Scientist: The target is Tropinone reductase-like 3, from Mesangiospermae: MYQMHNRGRIWLTRPFRKLDVIVSNAAVNPTVATILETKEQTLDKLWDINVKAAILLLQDAAPYLQKGSSVVIISSIAAYRPPASMGMYGVTKTALLGLTKALAAEMAPNTRVNCVAPSFVPTHFAKFITGDANLRREFEAKTLLSRLGTTQDMAAATAYLASDDAAYVTRETLVVAGGMQSRL

The starting nanobody, numbered sequentially along its chain, is: QVQLVESGGGPVEAGGSLRLSCAASGRTFDIPVMAWFRQAPGKEREFLSVLILVLDLASIADSVKGRFTMSRDPAKITVYLQMNGLKPEDTAVYYCAAITNDNYEYPSDPKNYLDWGQGTQVTVSS

The predicted pose of the binder on its target:
């Protein structure tokens, strides 16, 4: 059984008393500002949408997480390499890495908790990039795989972490970015 | 409420170089895209370059590729246009522009840019 949350996605499956939760924040228009000039209302909005909402969703799902369940949190490569002018967005995505680690420890051994960190390509920029051959070429050059990531790329990585094939994987973050630089 | 101020224009000899700056001030937290255009007298504005700030991704128009480069100062909302190998046909008013809403269609269309600087004159002598 699959559920869509207002600011994210929850995938709930119950056929054999196993429940998996995938927490994905919907893309919001990123705020471009220096951290020191970001207004309090913007700070509150970013935190509520990117961090607090994920925590509240997991609290709502927790009573249904039985032995062998899996949680996958969706962050971003911005968690490792915050873009200039989007420092607070990066901070909120970094917070999700800490959340993954803390929940993995708290929910063990019953539930595995992992994170997927995809490349940052908001959907409203996808048309902008593909609509200009030079921008497309420049974006593809930033990846080792020479292409934009797709929803299928993200879905496959998430499905692996949610599956029994990842039974010994918890407290980990999987970067899904076609080789785009993130950790260094 | 966004103010864009270009600087660095002026007279230059053919073959020379200039570095234009555009500083953004005022309400800057909603500037995801900045671009450079130019306009020669009696002509329409010509797209030169664009920078998507959130992706650190830049593109240069084919007409000036290899001669012009766009870059930025990550500590400020400031972008630069480095212009090398200048020619008399590069003489124009150079404008900085910004997208400050969610209108992300084509980077080369000036109608997508709501905020514009006053422009800086570049004059290339033979």
């Amino acid at each position: 059984m699959y559920q869509m949350h207002n600011r994210g996605r929850i995938w709930l499956t119950r056929p054999f008393r196993k429940l998996d939760v995938i927490v994905s924040n919907a893309a919001v228009n990123p705020t471009v500002a220096t951290i020191l000039e970001t207004k309090e209302q913007t700070l509150d909005k970013l935190w509520d949408i990117n961090v607090k909402a994920a925590i509240l969703l997991l609290q709502d799902a927790a009573p249904y997480l039985q032995k062998g369940s899996s949680v996958v949190i969706i962050s971003s490569i911005a968690a490792y390499r915050p873009p200039a002018s989007m420092g607070m967005y990066g901070v909120t995505k970094t917070a999700l890495l800490g959340l993954t680690k803390a929940l993995a420890a708290e929910m063990a051994p019953n539930t595995r908790v992992n994170c997927v960190a995809p490349s940052f390509v908001p959907t409203h920029f996808a048309k902008f990039i593909t609509g200009d051959a030079n921008l497309r070429r420049e974006f593809e050059a930033k990846t080792l795989l020479s292409r934009l990531g797709t929803t299928q790329d993200m879905a496959a990585a998430t499905a692996y972490l949610a599956s029994d094939d990842a039974a010994y994987v918890t407290r980990e973050t999987l970067v899904v970015a076609g080789g785009m630089q993130s950790r260094l | 409420q966004v103010q864009l101020v270009e600087s660095g224009g002026g007279p230059v000899e053919a073959g020379g170089s200039l570095r234009l700056s555009c500083a953004a001030s005022g309400r800057t937290f909603d500037i995801p895209v900045m671009a450079w255009f130019r306009q020669a007298p009696g002509k329409e504005r010509e797209f030169l370059s664009v920078l998507i700030l959130v992706l650190d991704l830049a593109s240069i128009a084919d007409s000036v590729k290899g001669r012009f480069t766009m870059s930025r100062d990550p500590a400020k909302i400031t972008v630069y246009l480095q212009m090398n190998g200048l020619k008399p046909e590069d003489t124009a008013v150079y404008y900085c522009a910004a997208i400050t809403n969610d209108n992300y269609e084509y980077p080369s269309d000036p109608k997508n840019y709501l905020d514009w600087g006053q422009g800086t004159q570049v004059t290339v002598s033979s």

Colleague: All structures and binding outcomes here are computational predictions, and none has been measured.

Scientist: What do the binder mutations Phe29Glu, Leu53Trp and Ala58Met do in the first trial?

Colleague: The predicted effect is positive, so this becomes the parent. In CDR2, Trp53 keeps leucine's contact with target Val32, and its larger ring also reaches target Ser85. Glu29 in CDR1 still rests against target Thr31, while position 58 stays peripheral. Tryptophan's reach may help, but the three mutations share the credit.

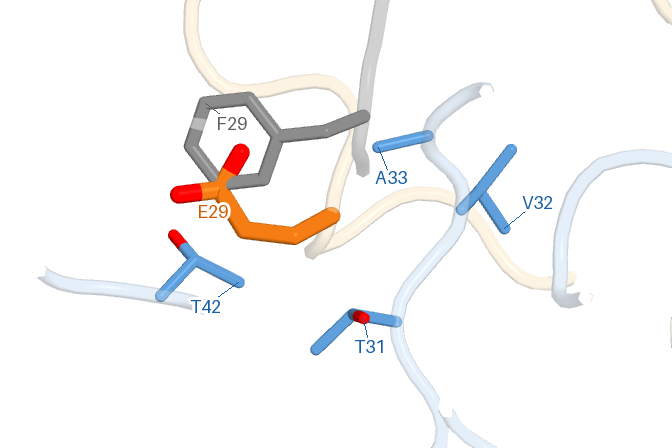
Phe29Glu near target Thr31, Val32 and Thr42, with the old side chain gray, the new one orange and target residues blue. These views use one predicted model apiece and draw its polar contacts as dashes; the discussion ignores those that don't recur across predictions.

Scientist: Next, Thr28Met, Ser59Tyr and Asp102Asn?

Colleague: Their predicted effect is strongly negative. Methionine cannot replace Thr28's hydrogen bond to the target Val32 backbone. Tyr59 hydrogen-bonds to target Asn134 but loses serine's contact with target Leu135, and binder Ile60 loses its backbone bond to Asn134, perhaps from crowding. Position 102 remains marginal.

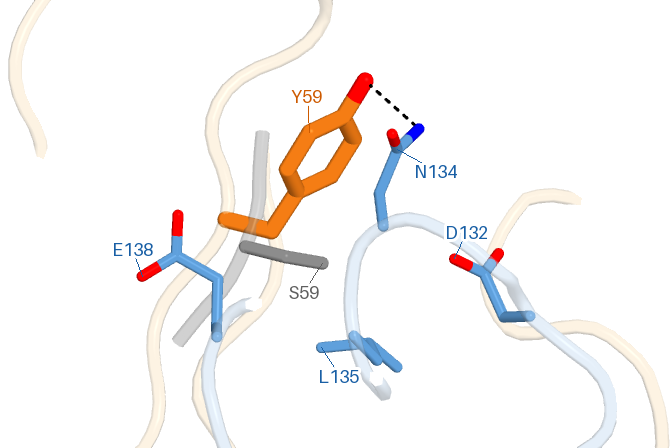
Ser59Tyr near target Asn134 and Leu135.

Scientist: What about Val54Ala, Tyr104Leu and Glu105Arg?

Colleague: The predicted effect is neutral, so the parent stays. Ala54 keeps target Met86 but loses target Phe125. In CDR3, Leu104 covers target His124, Phe125 and Phe128 as tyrosine does, though a backbone hydrogen bond goes. Position 105 only grazes the target either way.

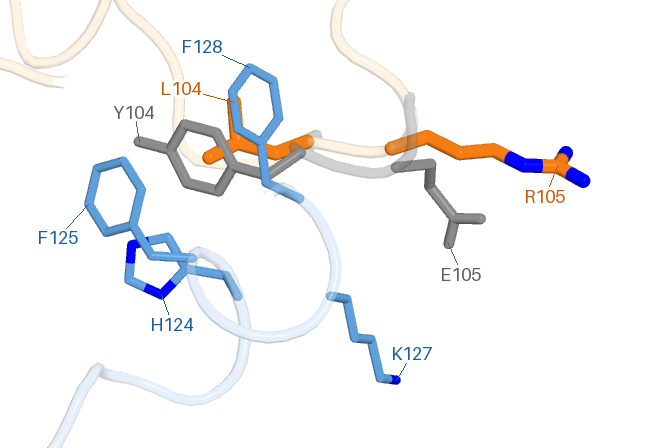
Tyr104Leu and Glu105Arg near target His124, Phe125, Lys127 and Phe128.

Scientist: And Val33Tyr, Leu57Tyr and Ser59Leu?

Colleague: Strongly negative in the predictions, with no reliable binding arrangement. In the parent, Val33 meets target Phe128, Ser59 meets target Asn134 and Leu135, and Leu57 nestles among target Ile129, Leu135, Glu138, Phe139 and Lys142. Three larger side chains may overfill these sites.

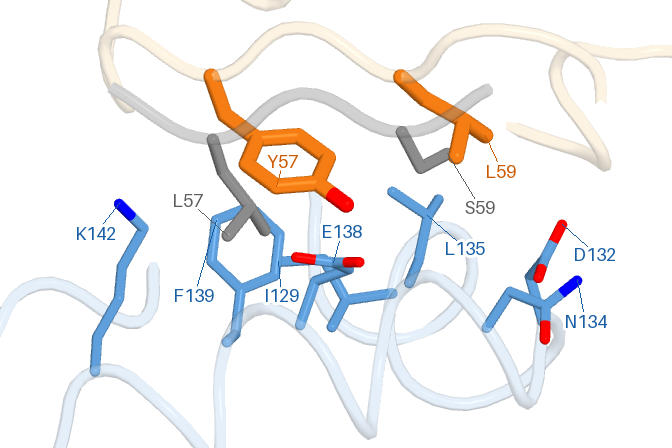
Leu57Tyr and Ser59Leu near target Asn134, Leu135 and Phe139.

Scientist: How do Ser59Met, Tyr104Asp and Pro107Asn fare?

Colleague: Again the predicted effect is strongly negative, and the binder's placement is uncertain. Tyr104 and Pro107 both cover target Phe128 in the parent, so charged or polar replacements plausibly suit that oily surface poorly. Position 59 also grows again.

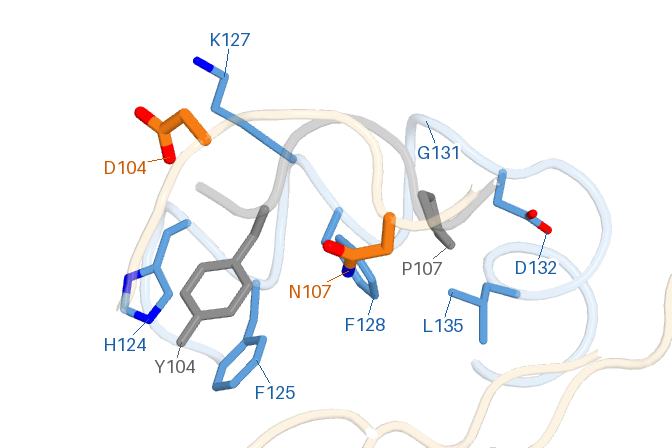
Tyr104Asp and Pro107Asn, overlaid on the parent's pose, near target Phe125, Phe128 and Asp132.

Scientist: What happens with Ile31Leu, Pro32Lys and Val54Ala?

Colleague: They have a positive predicted effect and give a new parent. Leu31 settles against target Val32, which isoleucine only brushes. Positions 32 and 54 lose target Phe125, but Trp53 gains hydrogen bonds to target Ser85 and the Ala84 backbone, and binder Lys65 gains one to target Asn134. These contacts may outweigh the losses.

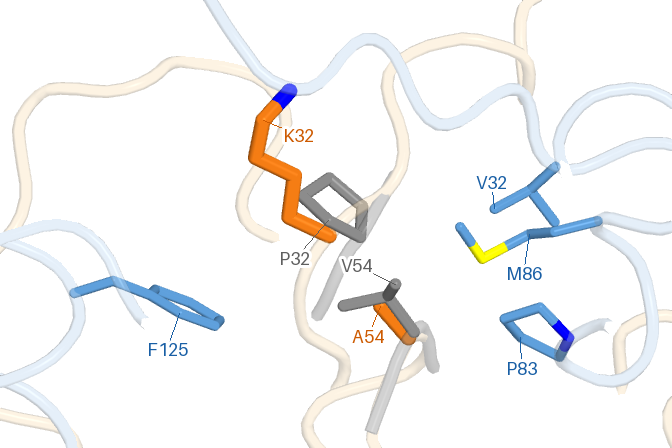
Val54Ala and Pro32Lys near target Val32, Met86 and Phe125.

Scientist: Then Thr28Leu, Leu31Ile and Trp53Leu?

Colleague: This trial's predicted effect is negative. Positions 28 and 31 now merely skim target Val32, and threonine's hydrogen bond is gone. Leu53 keeps Val32 but gives up tryptophan's contacts with target Ala84, Ser85 and Met86. It is shorter and has no ring NH to donate a hydrogen bond.

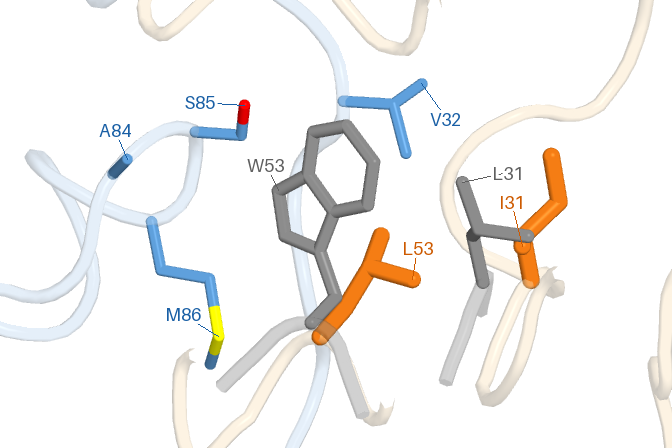
Trp53Leu and Leu31Ile near target Val32, Ala84, Ser85 and Met86.

Scientist: What follows from Asp56Glu, Leu57Lys and Ile99Leu?

Colleague: A strongly negative predicted effect, and the binder shifts. Glu56 bonds to target Ser85 instead of Lys142. Lys57 forms a salt bridge with target Glu138, but sits near the like-charged Lys142 and abandons target Ile129 and Leu135. Leu99 slips from target Phe128, and CDR1 loses contacts. The new polar bonds apparently cannot repay the lost packing.

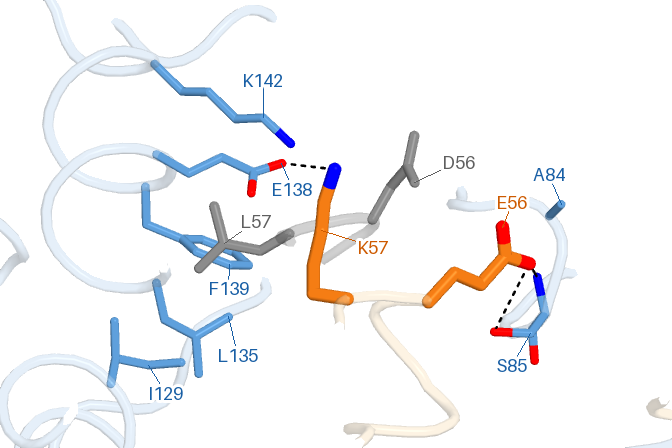
Leu57Lys and Asp56Glu near target Ser85, Glu138 and Lys142.

Scientist: How about Ile52Leu, Leu57Tyr and Tyr104Trp?

Colleague: The predicted effect is strongly negative. Leu52 keeps isoleucine's partners, but Tyr57 loses target Ile129 and Leu135, and Trp104 loses target His124. Binder Thr28 and Glu29 also lose their bonds to target Val32, suggesting that the bigger rings disturb how the whole binder sits.

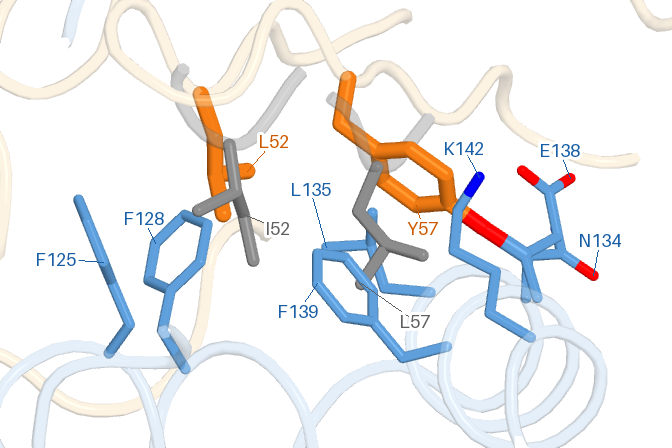
Leu57Tyr and Ile52Leu near target Phe128, Leu135 and Phe139.

Scientist: And Thr28Val, Ile52Glu and Leu57Phe?

Colleague: Here the predicted effect is strongly negative, and no dependable complex emerges. Valine lacks Thr28's hydroxyl, and position 57 again carries a ring. Ile52 lies against target Phe125, Phe128, Ile129 and Leu135, where burying glutamate's charge would probably be costly.

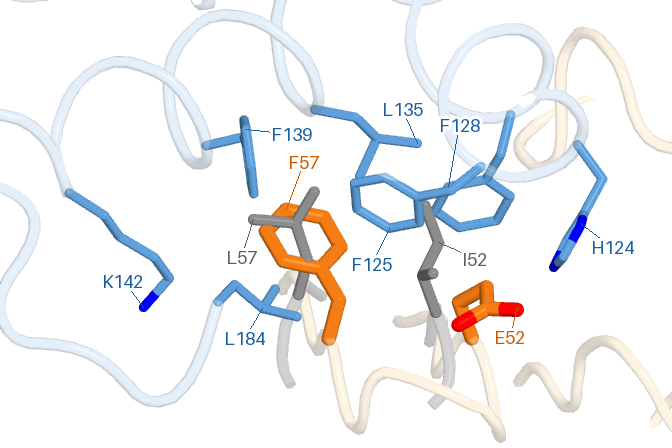
Leu57Phe and Ile52Glu near target Phe125, Phe128, Leu135 and Phe139.

Scientist: What do Tyr104Leu, Lys111Ser and Leu114Asp do?

Colleague: Their predicted effect is positive, and all three carry forward. Leu104 retains target His124, Phe125 and Phe128, while positions 111 and 114 have no stable target contact before or after. Binder Ala54 and Leu55 gain target Phe120, and binder Glu105 gains a salt bridge with target Lys127. The contacts don't reveal which mutation is responsible.

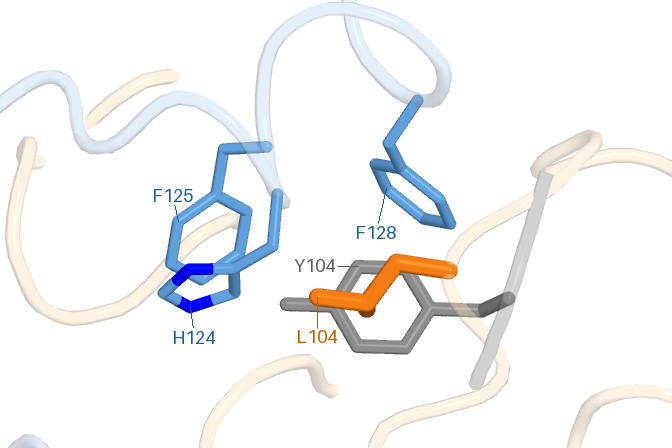
Tyr104Leu near target His124, Phe125 and Phe128.

Scientist: Next, Glu105Arg, Tyr106Asn and Asn112Gly?

Colleague: The predicted effect is neutral, leaving the parent in place. Arg105 loses the salt bridge to target Lys127, and Asn106 replaces tyrosine's packing on target Gly131 with a hydrogen bond to its backbone. Position 112 makes no lasting contact.

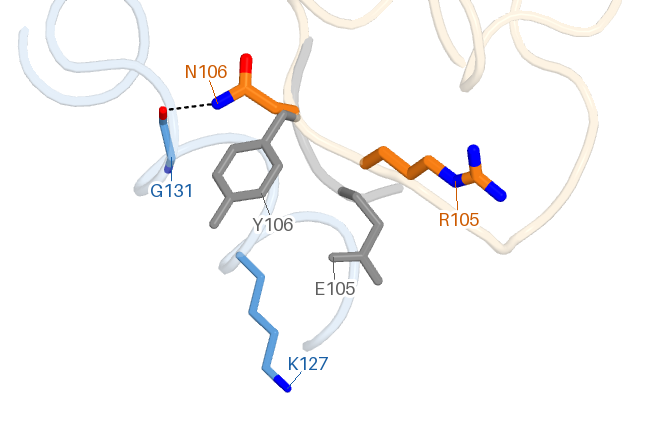
Tyr106Asn and Glu105Arg near target Lys127 and Gly131.

Scientist: What if Glu105Arg and Tyr106Asn come with Asn101Ser instead?

Colleague: That is also neutral in the predictions. The salt bridge goes again, Asn106 only grazes target Phe128, and position 101 stays clear of the target. The parent's contacts at 105 and 106 therefore seem dispensable.

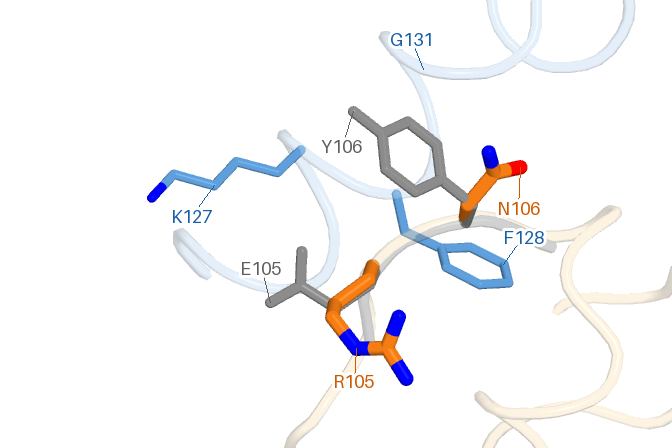
Glu105Arg and Tyr106Asn near target Lys127, Phe128 and Gly131.

Scientist: And Glu29Asp, Ile99Leu and Glu105Pro?

Colleague: The predicted effect is negative. The shorter Asp29 keeps target Thr31 but loses hydrogen bonds to target Thr42 and Val32. Leu99 leaves target Phe128, Pro105 leaves target Lys127, and CDR2 loses target Phe120. Since losing the salt bridge is tolerated elsewhere, weaker packing or proline's backbone constraint seems the likelier cause.

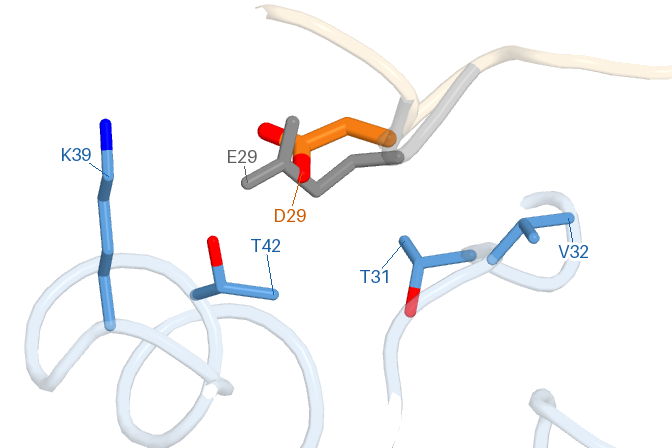
Glu29Asp near target Thr31, Val32 and Thr42.

Scientist: How do Asp30Ser, Asn101Ser and Ser108Gly compare?

Colleague: Their predicted effect is neutral, so they are not kept. None of these positions holds a target contact before or after. Binder Glu29 loses its bond to target Thr42, as in the previous two neutral trials, so that bond appears minor.

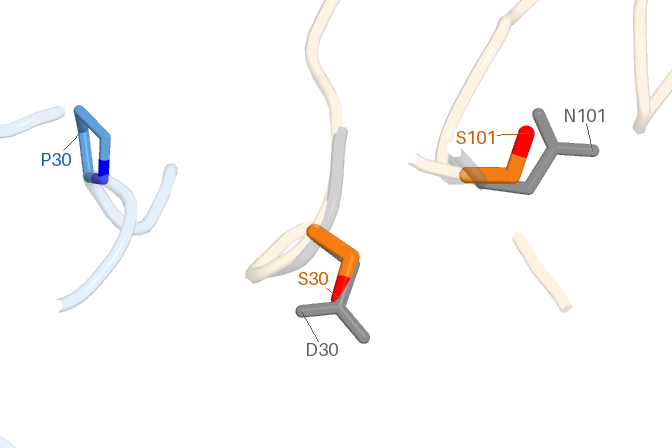
Asp30Ser and Asn101Ser, shown with target Pro30.

Scientist: Which design is best overall?

Colleague: The one carrying Phe29Glu, Ile31Leu, Pro32Lys, Leu53Trp, Val54Ala, Ala58Met, Tyr104Leu, Lys111Ser and Leu114Asp. It is predicted to bind far better than the start, with a confidently modelled interface: QVQLVESGGGPVEAGGSLRLSCAASGRTEDLKVMAWFRQAPGKEREFLSVLIWALDLMSIADSVKGRFTMSRDPAKITVYLQMNGLKPEDTAVYYCAAITNDNLEYPSDPSNYDDWGQGTQVTVSS

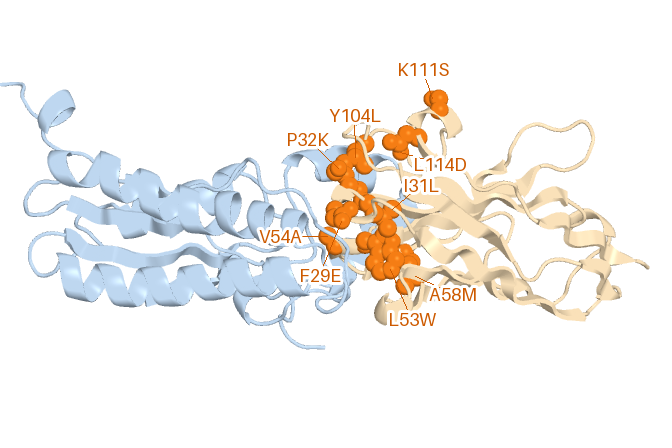
The whole final complex, with the target pale blue, the binder pale orange and side chains that differ from the start as orange spheres.

Scientist: So what does this target want from a binder?

Colleague: The predictions favor snug nonpolar packing on the target's helical patch of Phe125, Phe128, Ile129, Leu135 and Phe139, supplied by binder Val33, Val50, Ile52, Leu55, Leu57, Ile99, Leu104 and Pro107. At the target's loops around Val32 and Ser85, they favor the binder's Thr28 hydroxyl, Leu31 and the large Trp53 ring. Binder position 59 seems best kept small beside target Asn134, while 105 and 106 tolerate some change.

They disfavor rings or lysine at binder position 57, bulk at 59, acidic residues at 52 or 104, leucine at 99 and losing the hydroxyl at 28. Every trial combines mutations, so each single-position preference remains an inference.